# Side-chain swaps in a minibinder against an actinomycete thioesterase

The target was a thioesterase from Actinomycetes.

Target sequence: MTDTTGTYKLWRKLSDKPLGKLAFSAGASLKAPYFASVTPYVAELEYGHAVVKGPKWWFVQNHIGTFHAIAACNLAEVGMGMVMEASTPASHRWLPKSMKVDYLAKAESSLTATASFLEPVDWDAITAGQDVVVDIAIRDNKGTEVVHAQITTWVTPKPAK

Starting binder sequence: SELEERIETVEIDLKEYYEFMGLFKHFDEFMAKYDAEKAAADDDDDDDDDEEEEEEVRELKRNVAIYKKRWAFYLEGDERVLAELKAELAAQ

A model of the two together, with the target as the first chain:
Amino acid sequence: MTDTTGTYKLWRKLSDKPLGKLAFSAGASLKAPYFASVTPYVAELEYGHAVVKGPKWWFVQNHIGTFHAIAACNLAEVGMGMVMEASTPASHRWLPKSMKVDYLAKAESSLTATASFLEPVDWDAITAGQDVVVDIAIRDNKGTEVVHAQITTWVTPKPAK
Amino acid sequence: SELEERIETVEIDLKEYYEFMGLFKHFDEFMAKYDAEKAAADDDDDDDDDEEEEEEVRELKRNVAIYKKRWAFYLEGDERVLAELKAELAAQ
């Protein structure tokens, strides 16, 4: 396997074990500490797909007790980062470029972010720089979509050695 | 009612959070067994591979402990929210 990210390699080692998703979620979140502010739990991770759960604590609420809009955006970014870490080959690198967010309903519970590529990615066709969009649907604990985000990443080949 | 729906929403979440707290308990039990087995085997002289394993295990324990403490602390807050909502409903 020519998987190229340490994060995805760790997921592959741990994810089929009963405790592994918990350990992965803690380690991945604390490696990028701002992600830990939404205490994410990575429930699914594979090429082009991630499911991340974000509990609703007092810490992530706004003043009226709903899930803070920016905290939800952070959860969306966790989802995008997981998809990109699971999917980007060693030959390429990525950075976030922009985010579009629609707030569709009140976020009154814990949230689940489902992230996937908006379009299939042909990595070999990326020879200079190209936008790669990750689509994130965020649902409350009753299945209602409350936030929808699209994060555009800027993907480039790594420099030749 | 709106209050009853709010209570249901919090109860659905708490059920899931308690399931997650069960995972932390399973991790603690697994690590206690690992530590006991490691202590029982210390009459074997171990090489540098054991030192790397001990460092990885220590980091894993630290990360899980941080997560467990945060989840437990925040979960107590949600339990108080539920109790307050139920008291409000009962006062109606």

All structures and outcomes here were predicted by computation, and no binding was measured.

## Y17F and Y74F

The first candidate removed two hydroxyls. Y17, in binder helix 1, touched target P55, W57 and S110 and hydrogen-bonded to the K56 backbone; Y74, in helix 2, lay against target W57, W58 and F59. After both swaps, predicted affinity was lower, and the starting design remained the reference. F17 kept only target W57, while F74 still met W57 and F59. The lost hydrogen bond may have mattered, but neither swap was isolated.

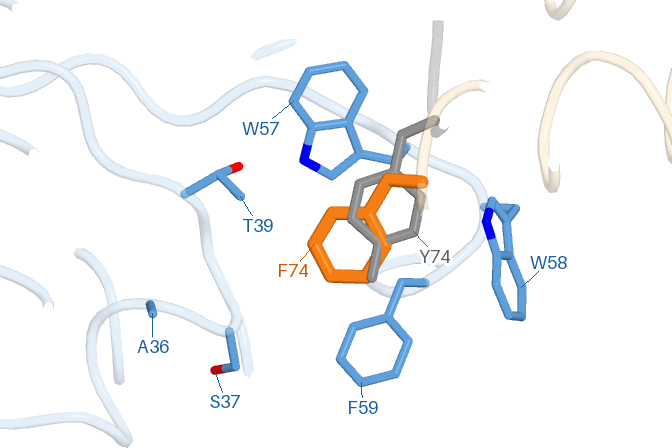
Y74F near target T39, W57, W58 and F59, with the old side chain gray, the new one orange and target residues blue. In every panel, a dashed line is a polar contact in that particular model; the text counts only contacts that most of the models share.

## F20G

F20, in binder helix 1, rested against target Y41. Bearing F20G, the binder was predicted to bind far less strongly. The model could not place it reliably on the target. Glycine probably both removed an aromatic anchor and destabilized the helix.

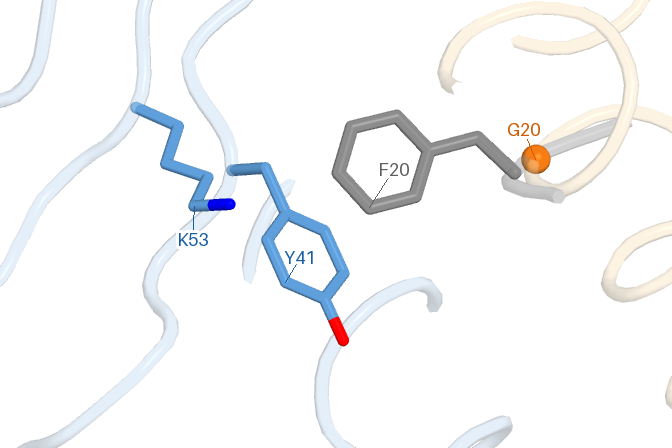
F20G with target Y41 and K53.

## H26R

H26, in binder helix 1, touched target loop residue L19. For H26R, the model indicated improved binding, and this candidate became the reference. R26 kept that contact, binder F27 joined it, and binder F30 reached target P18, although contacts near target S109 and N141 loosened. Arginine's long aliphatic stem may suit the leucine, and it favors helices more than histidine does.

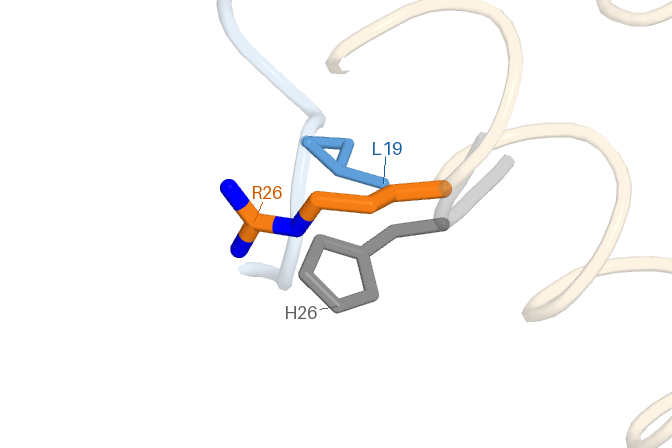
H26R beside target L19.

## N63A

N63, in binder helix 2, met target A26, G27 and L30. Predicted affinity after N63A stood about level with that of the reference, which was retained. A63 still touched target A26 and L30, suggesting that this nonpolar helical face had little use for an amide.

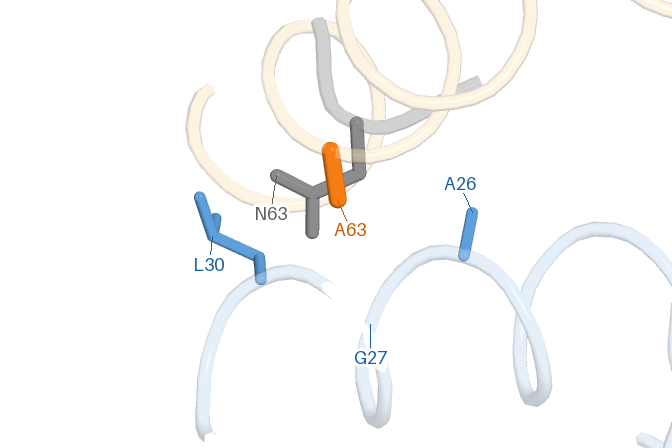
N63A facing target A26, G27 and L30.

## Y67R

Y67, in binder helix 2, contacted target S25, A26, S29 and T39, hydrogen-bonding to S29 and the P40 backbone. Y67R greatly weakened predicted affinity. R67 kept both hydrogen bonds and added one to the target S25 backbone, but no longer packed against S29 or T39. The site probably needed the ring's shape and accommodated a charge poorly.

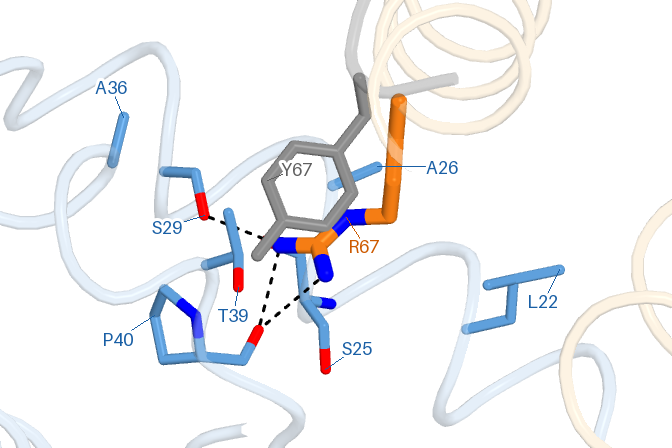
Y67R among target S25, A26, S29, T39 and P40.

## Y74E

In the reference, binder Y74 touched target S37, T39, W57 and F59 and hydrogen-bonded to the S37 backbone. After Y74E, computed affinity was lower. The binder shifted, with E74 meeting target W57 and F59 and bonding to the W58 backbone. That bond probably did not repay the cost of shielding a carboxylate from water among aromatic rings.

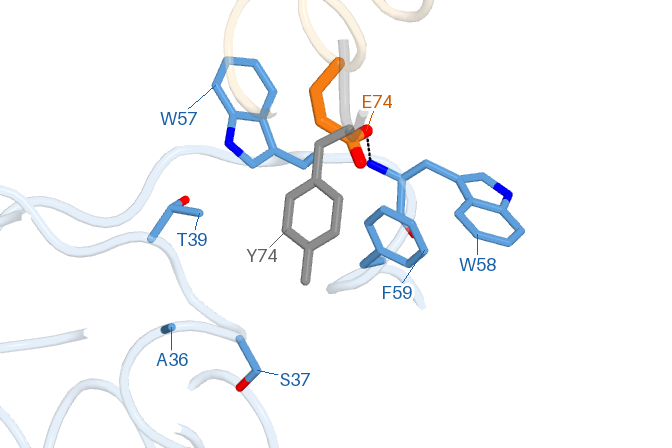
Y74E near target S37, T39, W57, W58 and F59.

## R70T

R70, in binder helix 2, donated a hydrogen bond to the target A36 backbone. Bearing R70T, the binder had essentially unchanged predicted strength, and the swap was not kept. T70 only grazed target A36 and T39, so the bond appeared dispensable, perhaps offset by new contacts from binder Y67 and F73.

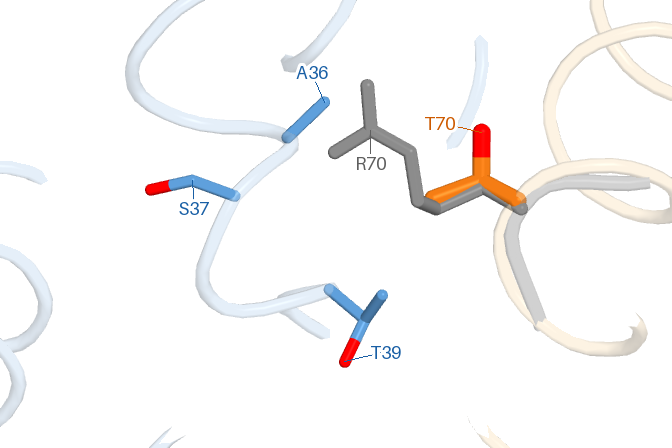
R70T with target A36, S37 and T39.

## W71Y

W71, in binder helix 2, lay against target T39, P55 and W57. The model indicated roughly unaltered binding for W71Y, and the reference stayed. Y71 lost target P55 but kept the other two and hydrogen-bonded to the T39 backbone, apparently an even trade of ring area for a polar contact.

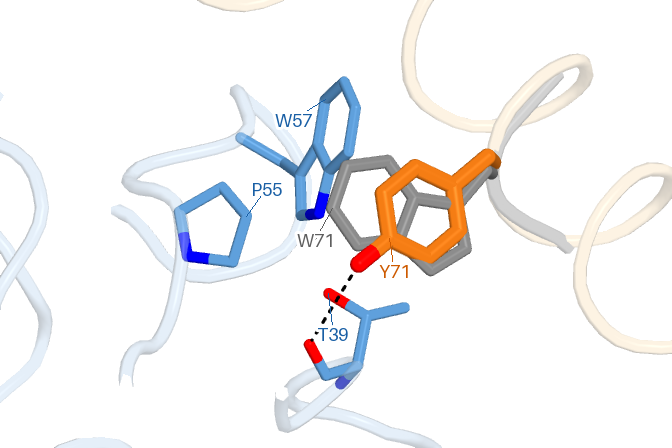
W71Y beside target T39, P55 and W57.

## F24M and L60M

This candidate replaced F24, in binder helix 1 against target L22, and L60, in helix 2 against target L14. Its predicted affinity stood below that of the reference. M24 still touched target L22, M60 moved to A23, and binder R70 and Y74 lost their hydrogen bonds to the target backbone. Flexible methionines may have packed less firmly, though their separate effects were unknown.

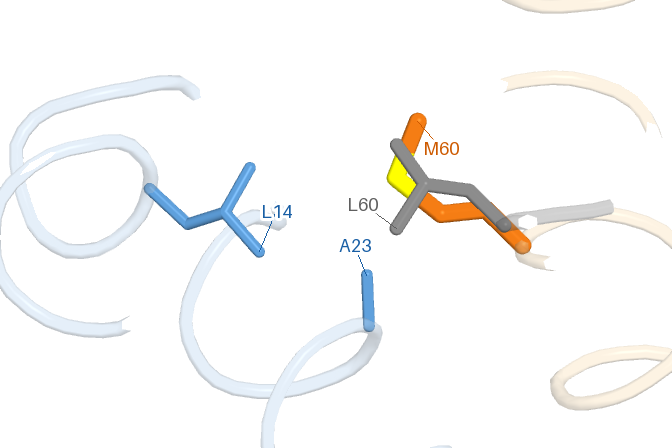
L60M with target L14 and A23.

## E16P

E16, in binder helix 1, only brushed target S110 in the reference. E16P weakened predicted affinity. P16 made no lasting contact. With so little contact to lose, the likelier cause was proline distorting the helix between binder D13 and F20.

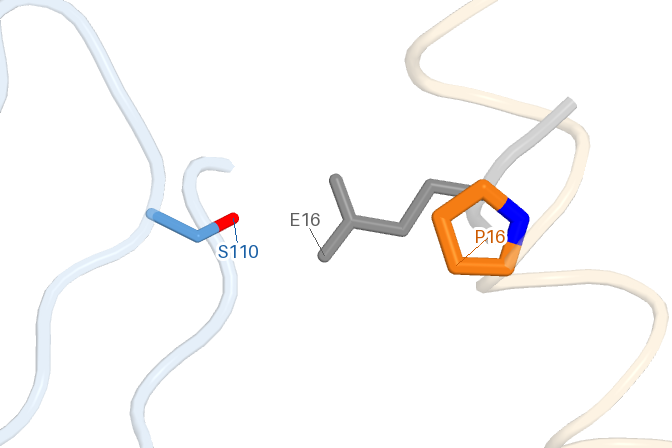
E16P near target S110.

## Y74I

Binder Y74 still spanned target S37, T39, W57 and F59. After Y74I, predicted affinity was higher, and the candidate, which also carried R26, became the reference. I74 settled against target P55 and W57; binder E8 gained a salt bridge to target K142, while binder Y17 lost its bond to the K56 backbone. A compact hydrophobe probably suited this patch better than tyrosine or charged glutamate, and may have let the binder reseat.

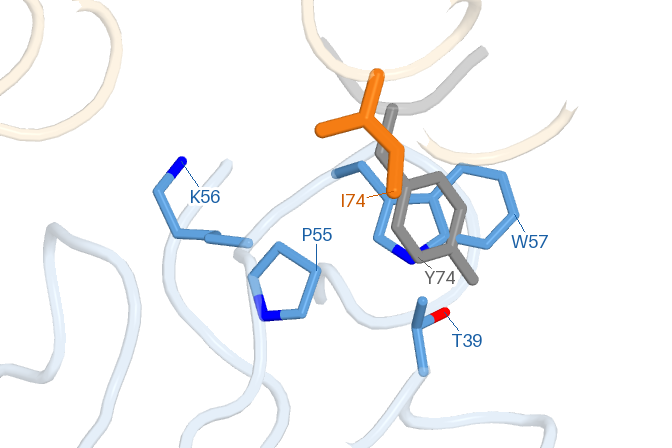
Y74I with target T39, P55, K56 and W57, the old binder laid onto the new pose.

## D13A

D13, in binder helix 1, hydrogen-bonded to target N141 and to both the side chain and backbone of S110. Bearing D13A, the binder was expected to bind far less strongly. A13 scarcely reached target N141, and binder E8, T9 and I12 lost contacts with target N141 or K142. The carboxylate apparently pinned this end of the helix to the target loops.

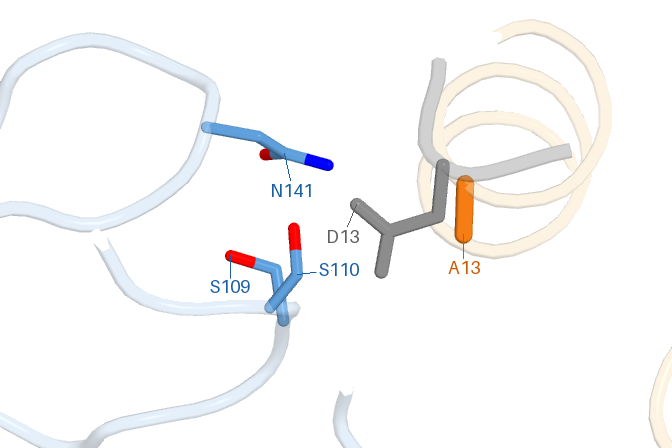
D13A facing target S109, S110 and N141.

## F73A and L85M

Both swaps lay in binder helix 2, where F73 touched target W57 and W58 and L85 had no persistent partner. The model indicated about the same binding, and neither was kept. Neither new residue held a target contact, suggesting that the F73 ring contributed little, although it was not changed alone.

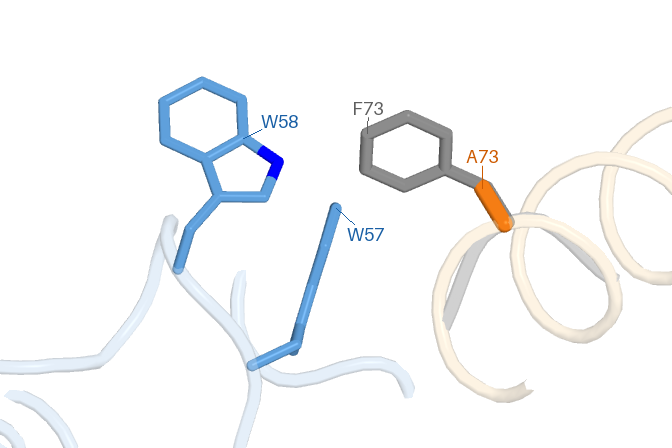
F73A beside target W57 and W58.

## D48E

D48, in binder helix 2, sat away from the interface. Predicted affinity after D48E stood roughly level with that of the reference, which stayed. E48 likewise did not engage the target, and it preserved the charge.

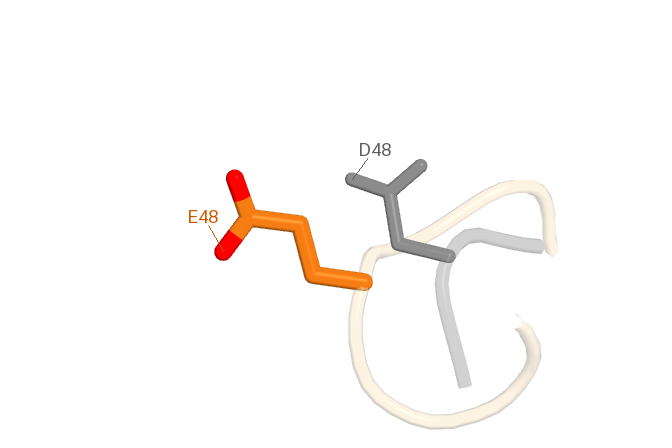
D48E, with no target residue close enough to be drawn.

## R70W

Binder R70 now touched target T39 and W57 and hydrogen-bonded to T39 and the A36 backbone. R70W weakened predicted affinity. W70 met target L30, A36 and T39 without those bonds, and binder W71 lost target T39. Because threonine had been tolerated in an earlier reference, crowding by the indole seemed a likelier cause than the missing bonds alone.

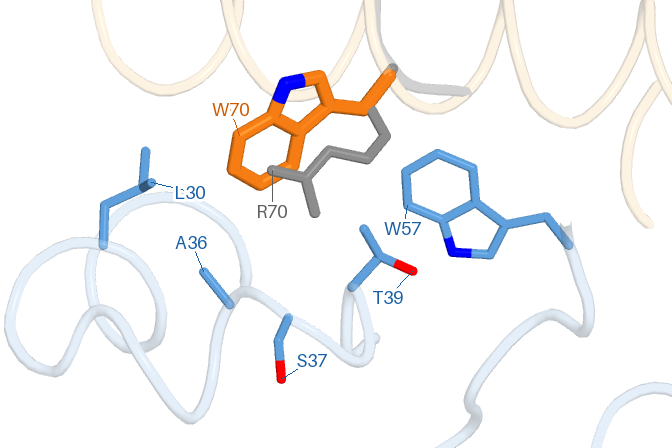
R70W among target L30, A36, T39 and W57.

## L60K

Binder L60 now rested against target A23. After L60K, computed affinity was about the same, and the swap was dropped. K60 made only glancing contact with target L14. The position probably lay at the rim, where a charge could stay in water.

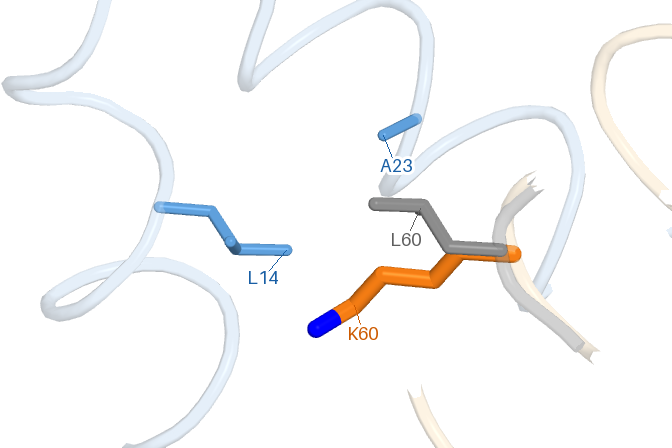
L60K with target L14 and A23.

## N63A and W71Y

Two earlier swaps were combined, at binder N63, which touched target A26 and L30, and W71, which touched target T39 and P55. Bearing both, the binder was predicted to bind more strongly and became the reference. A63 kept both partners, Y71 kept P55, and binder E5 and T9 gained hydrogen bonds to target K142. The smaller side chains may have allowed better seating. Each had been neutral alone before Y74I, so the gain could not be assigned to either.

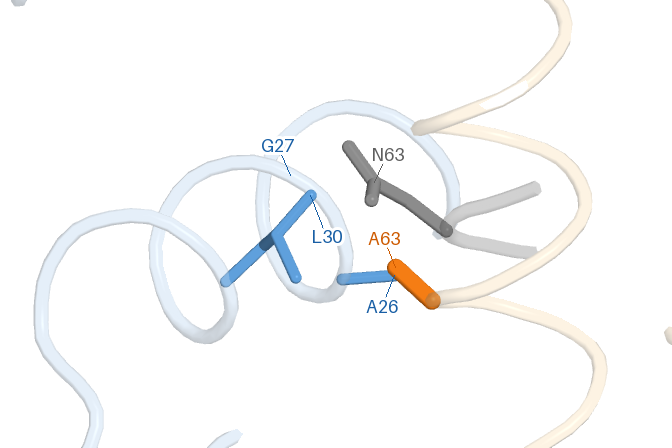
N63A facing target A26, G27 and L30.

## F27W

F27, in binder helix 1, contacted target L19 and L22. The model indicated essentially unaltered binding for F27W, which was not kept. W27 touched target A23 instead, apparently exchanging one nonpolar contact surface for a comparable one.

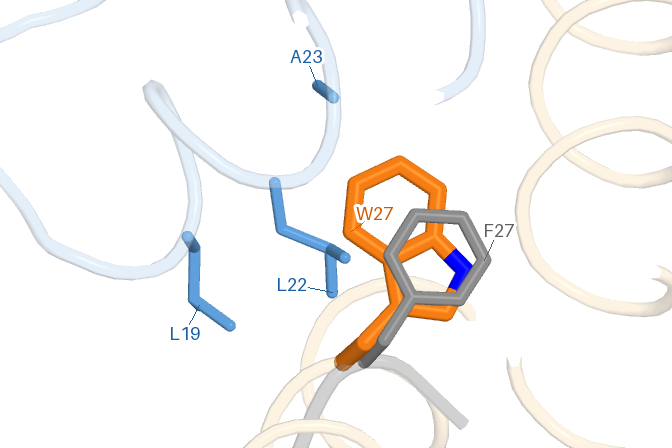
F27W near target L19, L22 and A23.

## Final design

The best design carried H26R, N63A, W71Y and Y74I. Its predicted binding was far better than that of the starting design, and its interface was modelled with confidence.

Final binder sequence: SELEERIETVEIDLKEYYEFMGLFKRFDEFMAKYDAEKAAADDDDDDDDDEEEEEEVRELKRAVAIYKKRYAFILEGDERVLAELKAELAAQ

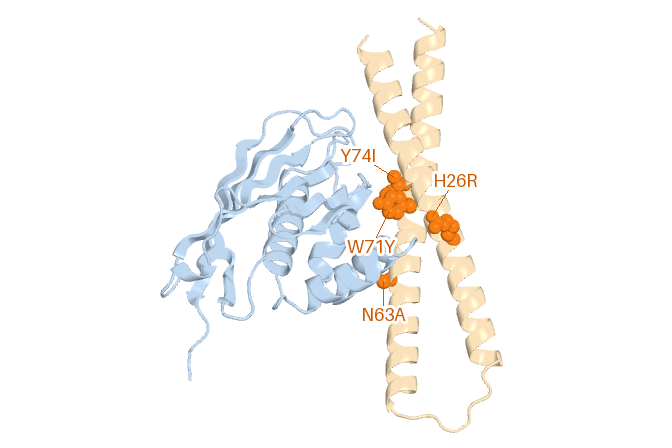
The final complex, with the target pale blue, the binder pale orange and side chains that differ from the start as orange spheres.

## What the predictions favored

Three binder positions appeared to carry the interface: an aspartate at 13 bonding to target S110 and N141, an aromatic ring at 20 against target Y41, and a tyrosine at 67 combining packing with hydrogen bonds around target S29 and P40.

Around these anchors, the predictions favored a compact hydrophobe at binder position 74 against target P55 and W57, and arginine at 26 beside target L19. Alanine at 63 and tyrosine at 71 helped as a pair once I74 was present. Binder positions 27, 48, 60, 73 and 85 tolerated the swaps tried there, apart from L60M in combination with F24M.

The predictions argued against stripping the side chain from binder position 13 or 20, placing arginine at 67 or glutamate at 74, putting tryptophan at 70, or interrupting helix 1 with proline. The pairs Y17F with Y74F and F24M with L60M were also disfavored. At positions 67 and 74, fit and nonpolar character appeared to matter more than hydrogen bonds to the target backbone.